Researcher: The target is the Mu-like prophage protein gp16 from Moraxella.

Its sequence is: MTTKEKRTLIAKIHIAQKDLCMDDATYRDVLIRVTGKNSCKDMTLNELKKVIQDFKRLGFKVKQSWQKVTPKHGRKPTTTPDREAMLSKIEAMLTDMNLHWHYAHGMAKNMFGVDMVHWLDAQKMYKVVQALAVYQKRHANSQTAK

The starting minibinder is: DEDYDEDIVEIVKTIFKKLKEAAKNKADEKVIKILFKKLLRLVVKGPHDIVADMLGDNEEIFDLFDDFFESSEQ

Co-folded model of the target and the binder:
Amino acid sequence: MTTKEKRTLIAKIHIAQKDLCMDDATYRDVLIRVTGKNSCKDMTLNELKKVIQDFKRLGFKVKQSWQKVTPKHGRKPTTTPDREAMLSKIEAMLTDMNLHWHYAHGMAKNMFGVDMVHWLDAQKMYKVVQALAVYQKRHANSQTAK
Amino acid sequence: DEDYDEDIVEIVKTIFKKLKEAAKNKADEKVIKILFKKLLRLVVKGPHDIVADMLGDNEEIFDLFDDFFESSEQ
Repeated sequence: MTTKEKRTLIAKIHIAQKDLCMDDATYRDVLIRVTGKNSCKDMTLNELKKVIQDFKRLGFKVKQSWQKVTPKHGRKPTTTPDREAMLSKIEAMLTDMNLHWHYAHGMAKNMFGVDMVHWLDAQKMYKVVQALAVYQKRHANSQTAK
Repeated sequence: DEDYDEDIVEIVKTIFKKLKEAAKNKADEKVIKILFKKLLRLVVKGPHDIVADMLGDNEEIFDLFDDFFESSEQ
């Protein structure tokens, strides 16, 4: 019988093997080199952690998050109060069109070379609001035809 | 929309639902392997911590996942 903590670590090791594109022979060699064991089943919690650390050394990067537990449309950026109203309008339009915040960030990059929409000054951010409103109107017209 | 945020999470949850049904119904091993292969393609793109936690939470599915890796399939 395994604890949840051990099962979670073993699952991470298996996922890391696939992320690193490691064949079985190489995988077993790493396990033996790090712990003296050829399978995770007999490892202690500390041994499992050592394997994960060695996989990190070999290039496995713990992706802090694929932005999990974010709202359906992504996380609303933080900004100063004077631009909050424009970000709220962008948020409403993105939600209406079922678009992620990445779309607004892409508009900022395409229009002004700025990677994030909330880094724009108020004048440029307003132009993104206007462009998105035009897109929203055209998108709504297309959807009524369907 | 190729966003790996909520859309990927919902796909992962759907795969886990199918795995629970397959395990309960003693589905063919090939079906279970296909579901795990689909799951692994998704986790390489990002949601590995969520998937690892979900596997840790369900001992029955974890045992099937571990057997999948301990077989010669990789």

Modeller: All structures and binding effects discussed here are inferred by computation, not observed in experiments.

Researcher: The first step changes the binder's Asp3 to Glu and Phe62 to Tyr. What happens?

Modeller: The pair is predicted to destabilize the complex, so the starting design remains the parent sequence. In helix 1, position 3 trades a glancing contact with the target's His102 for one with Trp66. In helix 4, Tyr62 lies against the target's Arg7 and Ile10, as Phe did. The binder shifts, and its Asp5 gains contact with Trp66 while its Ile50 loses it. Neither substitution can be singled out.

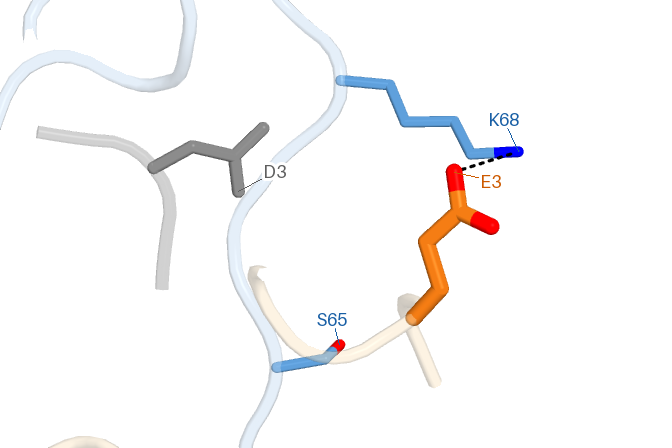
Asp3 to Glu near the target's Ser65 and Lys68, with the old side chain gray, the new one orange and target residues blue. Only one of the repeated predictions is pictured each time, with dashes for its possible hydrogen bonds; the text goes by what most predictions agree on, which may be fewer bonds.

Researcher: What about His48 to Pro, at the start of the binder's helix 3?

Modeller: That is predicted to stabilize the complex, and the variant becomes the parent sequence. His48 rested on the target's Ile15, Phe60 and Lys63. In a shifted pose, Pro48 sits on Phe60 and Val62, while the binder's Pro47 reaches the target's Gln64 and its Ala52 reaches Ala11. Proline fits well in a helix's first turn, and its nonpolar ring plausibly suits this hydrophobic patch.

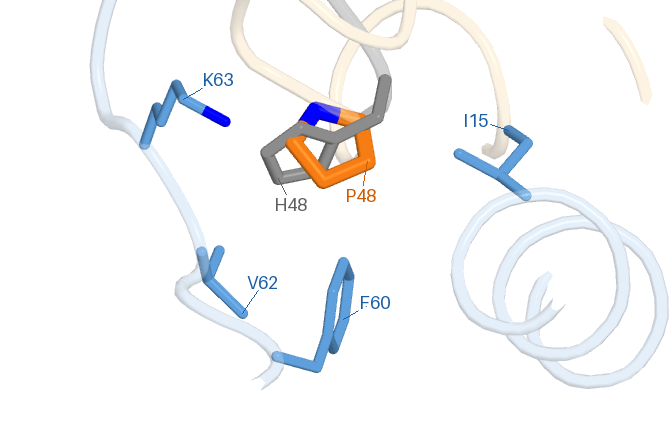
His48 to Pro beside the target's Ile15, Phe60, Val62 and Lys63.

Researcher: And Phe69 to Ala, in helix 4?

Modeller: Predicted stability is essentially unchanged, and the parent sequence stays. Phe69 touched the target's His14 and Lys18, whereas Ala keeps only His14. The binder moves, bringing its Glu70 against His14 too. Either the ring contributes little or the new contact compensates.

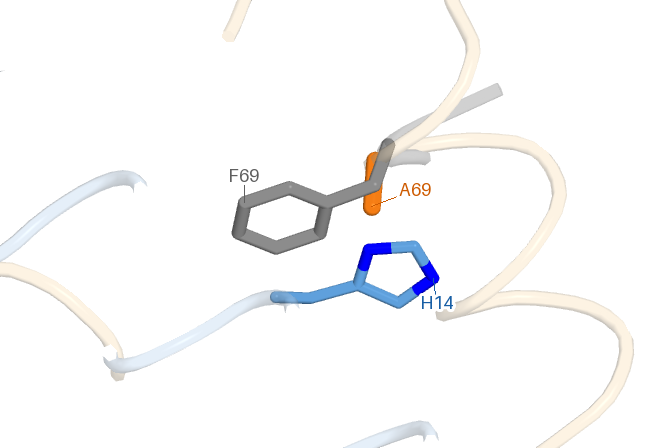
Phe69 to Ala next to the target's His14.

Researcher: How does Pro47 to Leu fare, in the loop before helix 3?

Modeller: It is predicted to destabilize the complex and is dropped. Pro47 lay along the target's Gln64, Ser65 and Trp66, but Leu retains only Trp66. As the pose changes, the binder also loses the contact from Pro48 to the target's Phe60 and the backbone hydrogen bond from Val44 to Lys63. Proline's rigidity probably keeps this turn matched to the target's loop.

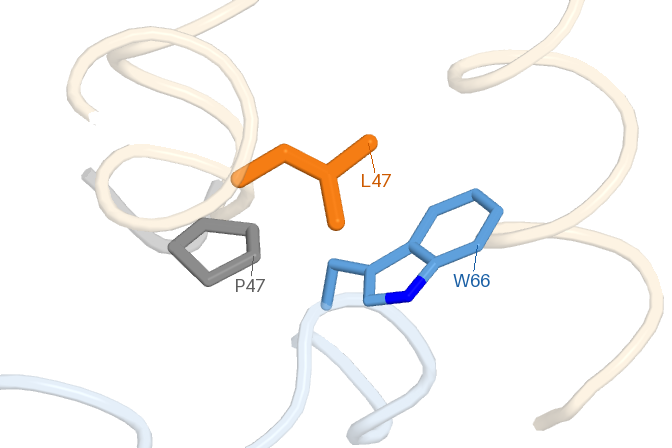
Pro47 to Leu against the target's Trp66.

Researcher: Suppose the binder's Gly46 goes to Asn and Phe62 to Trp.

Modeller: A large destabilization is predicted, and neither is kept. Gly46, in the same loop, skimmed the target's Lys63, Ser65 and Trp66, while Phe62 rested on Arg7 and Ile10. The variant has no reliable placement on the target. Both residues grow, so crowding at either site is conceivable.

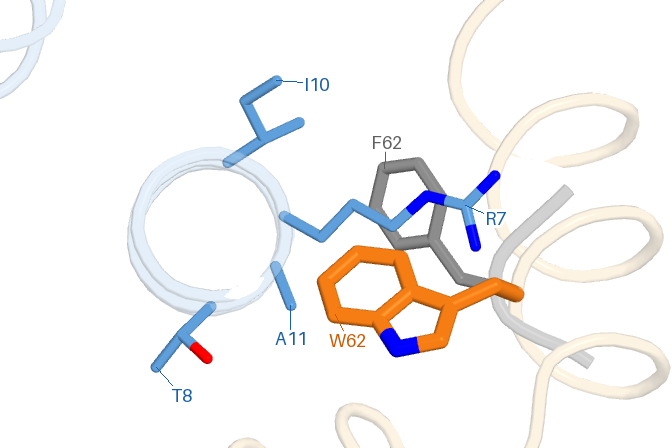
Phe62 to Trp near the target's Arg7, Thr8, Ile10 and Ala11.

Researcher: What of Phe62 to Leu with Phe69 to Leu?

Modeller: Together they are predicted to destabilize the complex severely and are discarded. Helix 4 gives up one ring against the target's Arg7 and Ile10 and another against His14 and Lys18, and no dependable pose emerges. Since position 69 tolerated Ala, suspicion falls on position 62, where a flat ring may fit better than a branched chain. Neither Leu appears alone, though.

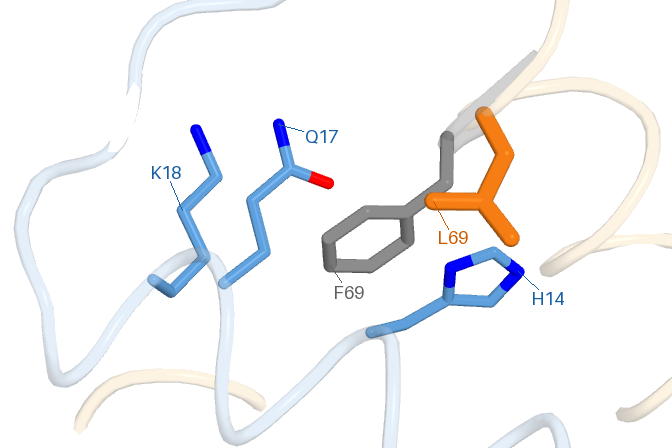
Phe69 to Leu, overlaid on the earlier pose beside the target's His14, Gln17 and Lys18.

Researcher: Next come Leu42 to Thr in helix 2 and Glu70 to Thr in helix 4.

Modeller: These are predicted to destabilize the complex, so the parent sequence stands. Leu42 grazed the target's Trp66, and Glu70 formed a salt bridge with Arg28. Neither Thr makes a lasting contact, and a short, neutral side chain cannot replace that charge pair. The shifted binder gains a salt bridge from Asp3 to the target's Lys68, but its Val43 leaves Ile15.

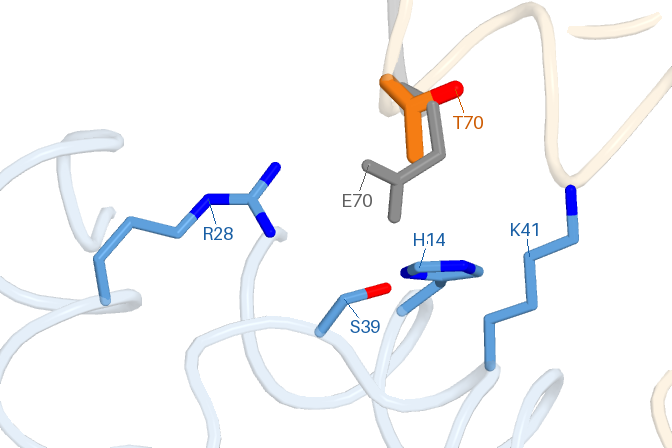
Glu70 to Thr near the target's His14, Arg28, Ser39 and Lys41.

Researcher: What do Val44 to Trp in helix 2 and Asp49 to Trp in helix 3 do?

Modeller: The prediction is a less stable complex, and both are set aside. Trp44 contacts the target's Ile15 and hydrogen bonds to Asp19, replacing the backbone bond to Lys63. Trp49 covers the target's Lys12, Ile15 and Phe60 but forfeits the salt bridge to Lys12. Meanwhile, the binder's Pro47 comes off Gln64 and Trp66. The bulky rings seem to win local contacts at the expense of the fit along the target's loop.

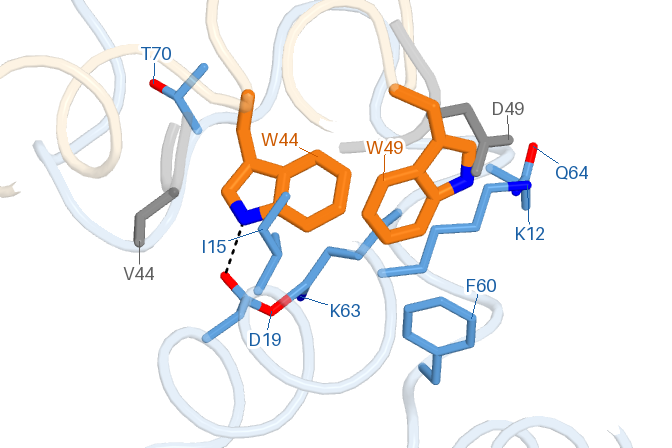
Val44 to Trp and Asp49 to Trp among the target's Lys12, Ile15, Asp19, Phe60 and Lys63.

Researcher: How about Gly56 to Gln in helix 3, with Gln74 to Ser at the binder's C-terminus?

Modeller: This step is predicted to destabilize the complex sharply and is not retained. Gly56 made a backbone hydrogen bond to the target's Arg7, and Gln74 hydrogen bonded to Gln17. The variant's position is too uncertain to trace new contacts, so either change could be responsible.

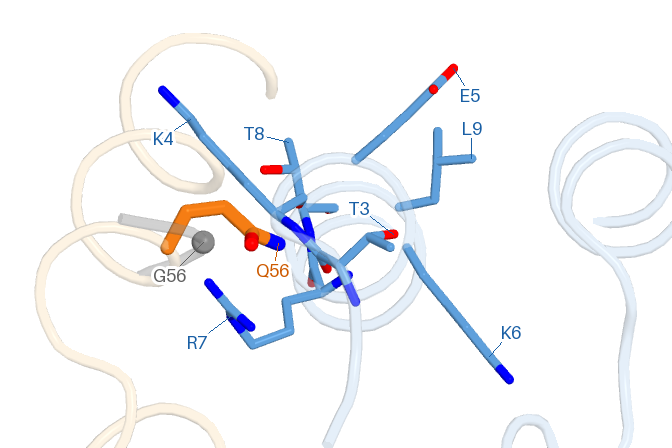
Gly56 to Gln, overlaid on the earlier pose near the target's Lys4, Arg7 and Thr8.

Researcher: And Gly56 to His by itself?

Modeller: It too is predicted to destabilize the complex greatly, so Gly stays. Again no trustworthy pose forms, and here one substitution suffices. Glycine probably lets the backbone approach the target's Arg7 closely, or adopt a shape that other residues resist. Either explanation would also fit the Gln variant.

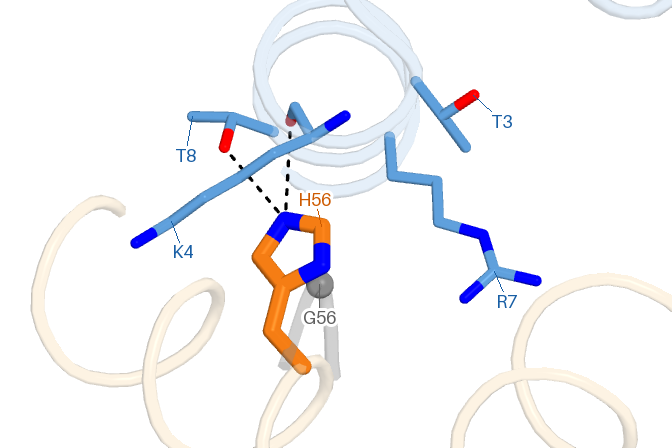
Gly56 to His near the target's Thr3, Lys4, Arg7 and Thr8.

Researcher: What follows from Asp57 to Trp, in helix 3, plus Phe62 to Tyr?

Modeller: The complex is predicted to be much less stable, and the parent sequence is unchanged. Asp57 paired with the target's Lys4, a salt bridge that Trp cannot make, and Phe62 lay on Arg7 and Ile10. No convincing pose remains. Tyr62 kept those contacts in the first step, which hints at Trp57, although the surrounding sequence differs.

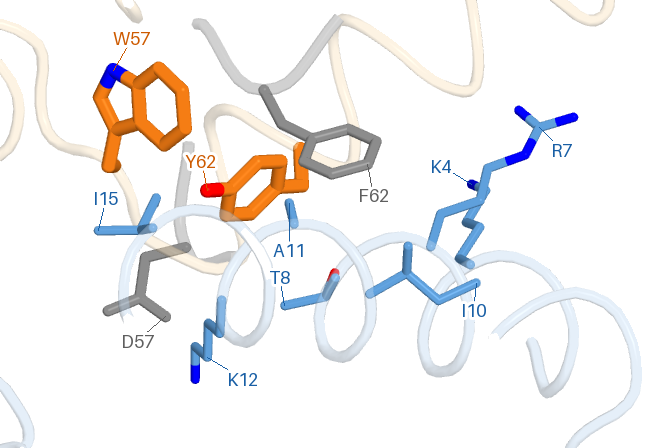
Asp57 to Trp and Phe62 to Tyr near the target's Lys4, Arg7, Ile10 and Ala11.

Researcher: Take Glu59 to Pro and Phe65 to Leu, both in helix 4.

Modeller: They are predicted to destabilize the complex and are left behind. Position 59 still touches the target's Arg7, position 65 still meets Ala11 and His14, and the binder's Val51 gains Ile15. The contacts therefore don't explain the loss. Removing a negative charge near Arg7, or shrinking the side chain over Ala11, might matter.

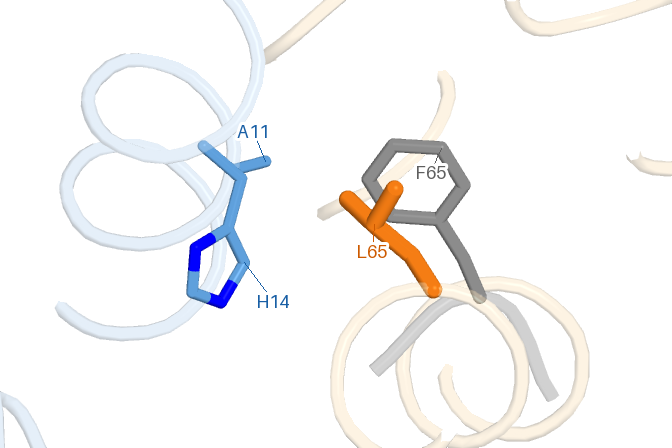
Phe65 to Leu facing the target's Ala11 and His14.

Researcher: What is the effect of Glu6 to Lys, in helix 1, with Asp57 to Glu?

Modeller: This combination is predicted to stabilize the complex and gives the new parent sequence. Position 6 has no persistent target contact before or after. Glu57 preserves the packing and salt bridge with the target's Lys4. Elsewhere, the binder's Pro47, Ile50 and Val51 pick up the target's Lys63, Trp66 and Ile15, respectively. The longer acid may ease the fit, or Lys6 may relieve repulsion in the binder's acidic N-terminus, but their effects cannot be separated.

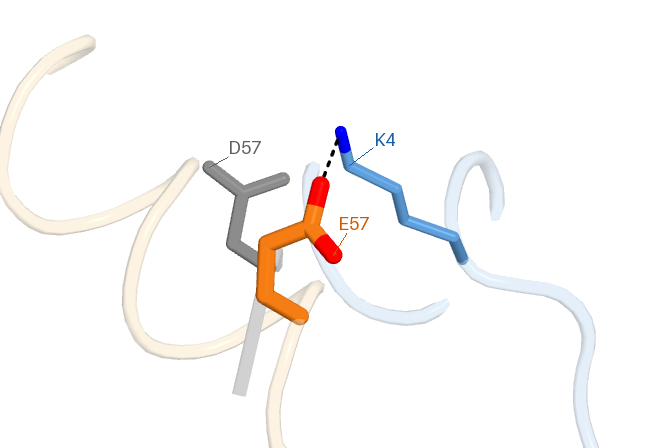
Asp57 to Glu beside the target's Lys4.

Researcher: Now Lys45 to Met, at the end of helix 2, and Pro47 to Ala?

Modeller: Strong destabilization is predicted, so neither carries forward. Lys45 shared a backbone hydrogen bond with the target's Gln67 and touched Val69, while Met has no stable partner. Pro47 spanned the target's Lys63 through Trp66, but Ala only brushes Trp66. The binder shifts, and its Asp5, Val9 and Leu42 also lose contacts with Trp66. This fits a need for proline, though Met45 may contribute.

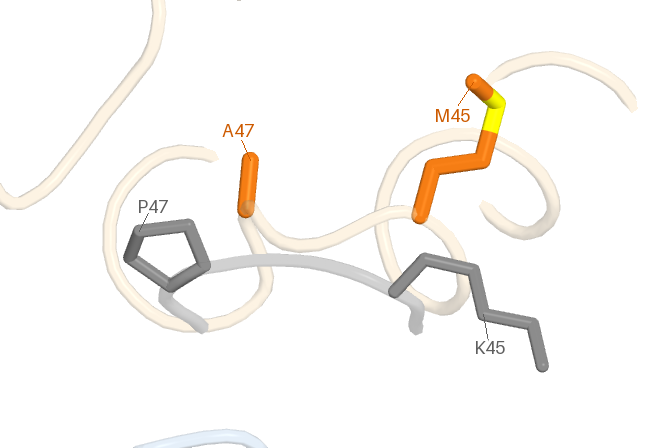
Lys45 to Met and Pro47 to Ala, with no target residue near enough to draw.

Researcher: And Asp1 to Ser, at the binder's N-terminus, with Lys45 to Arg?

Modeller: The two are predicted to stabilize the complex, and both enter the parent sequence. Ser1 gives up Asp's salt bridge to the target's Lys68 and only grazes Lys68 and Ser88. Arg45 keeps the positive charge and the backbone bond to the target's Gln67, though not the Val69 contact. The binder's Phe69 gains the target's Gln17. These contacts offer no clear reason for the improvement.

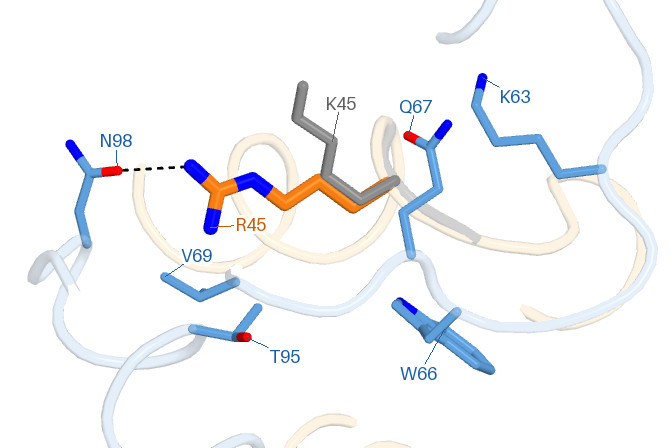
Lys45 to Arg near the target's Lys63, Trp66, Gln67 and Val69.

Researcher: What happens with Glu29 to Lys and Phe36 to Ser, both in helix 2?

Modeller: They are predicted to destabilize the complex substantially and are dropped. Neither position holds a target contact, before or after, yet the interface rearranges. The binder's Pro48 replaces Pro47 at the target's Lys63, and its Val51 replaces Ile50 at Trp66. Losing a large hydrophobic residue could loosen the binder's core, although the charge reversal may also matter.

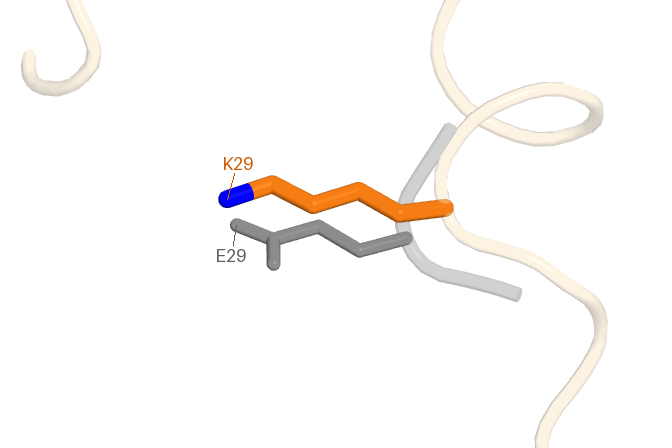
Glu29 to Lys, with no target residue close enough to show.

Researcher: Consider Asp5 to Tyr, in helix 1, with Pro47 to Gln.

Modeller: Here the predicted destabilization is large, and the parent sequence holds. Asp5 touched the target's Ser65 and Trp66 and hydrogen bonded to the Trp66 backbone, whereas Tyr finds no regular partner. Gln47 keeps only faint contact with the target's Lys63 and Gln64. The binder's Val9 and Leu42 lose Trp66, and helix 1 meets the target's His102, Asp115 and Met116 in a different pose.

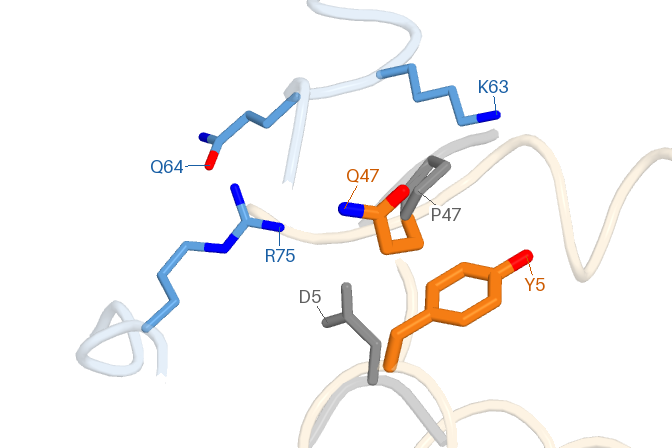
Asp5 to Tyr and Pro47 to Gln, with the target's Lys63, Gln64 and Arg75.

Researcher: What if Asp5 to Tyr comes with Ile8 to Leu, also in helix 1?

Modeller: That is predicted to destabilize the complex, and it is not kept. Tyr5 touches the target's Trp66 without Asp's hydrogen bond, and Leu8 keeps Trp66 but loses Ala92. With the pose altered, the binder's Tyr4 and Leu42 lose Trp66 as well. The loss is milder than with Gln47, consistent with proline's importance, but Tyr5 is never isolated.

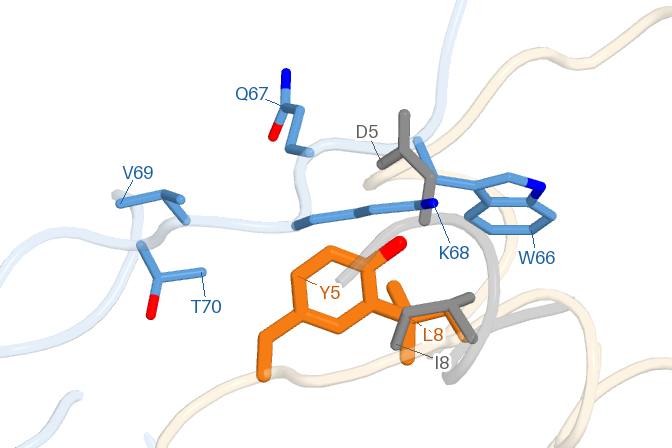
Asp5 to Tyr and Ile8 to Leu near the target's Trp66, Gln67, Lys68 and Val69.

Researcher: Which design is best overall?

Modeller: The one carrying Asp1 to Ser, Glu6 to Lys, Lys45 to Arg, His48 to Pro and Asp57 to Glu. It is predicted to form a far more stable complex than the starting design, with a confidently modelled interface.

Its sequence is: SEDYDKDIVEIVKTIFKKLKEAAKNKADEKVIKILFKKLLRLVVRGPPDIVADMLGENEEIFDLFDDFFESSEQ

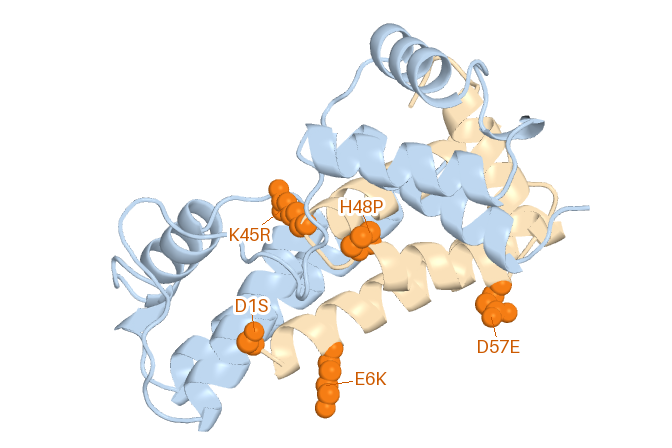
The final complex, with the target pale blue, the binder pale orange and the substituted side chains as orange spheres.

Researcher: What does this target want from a binder?

Modeller: The predictions favor a close fit to two surfaces. Along the target's loop from Phe60 to Gln67, they favor rigid prolines at binder positions 47 and 48, with backbone hydrogen bonds from positions 42, 44 and 45. The binder's Tyr4, Ile8, Val9 and Ile50 surround the target's Trp66, and Asp5 bonds to its backbone.

Along the target's first helix, they favor glycine at binder position 56 and acids at 49 and 57, facing Lys12 and Lys4. The best design also keeps Phe62, Phe65 and an acid at 70 for the target's Arg28, though evidence for these, and for the other acids, comes from paired substitutions. Position 69 tolerates Ala.

The predictions argue against replacing Pro47 or Gly56 and, less directly, against trading salt bridges for bulky rings or removing hydrophobic residues that may support the binder's fold.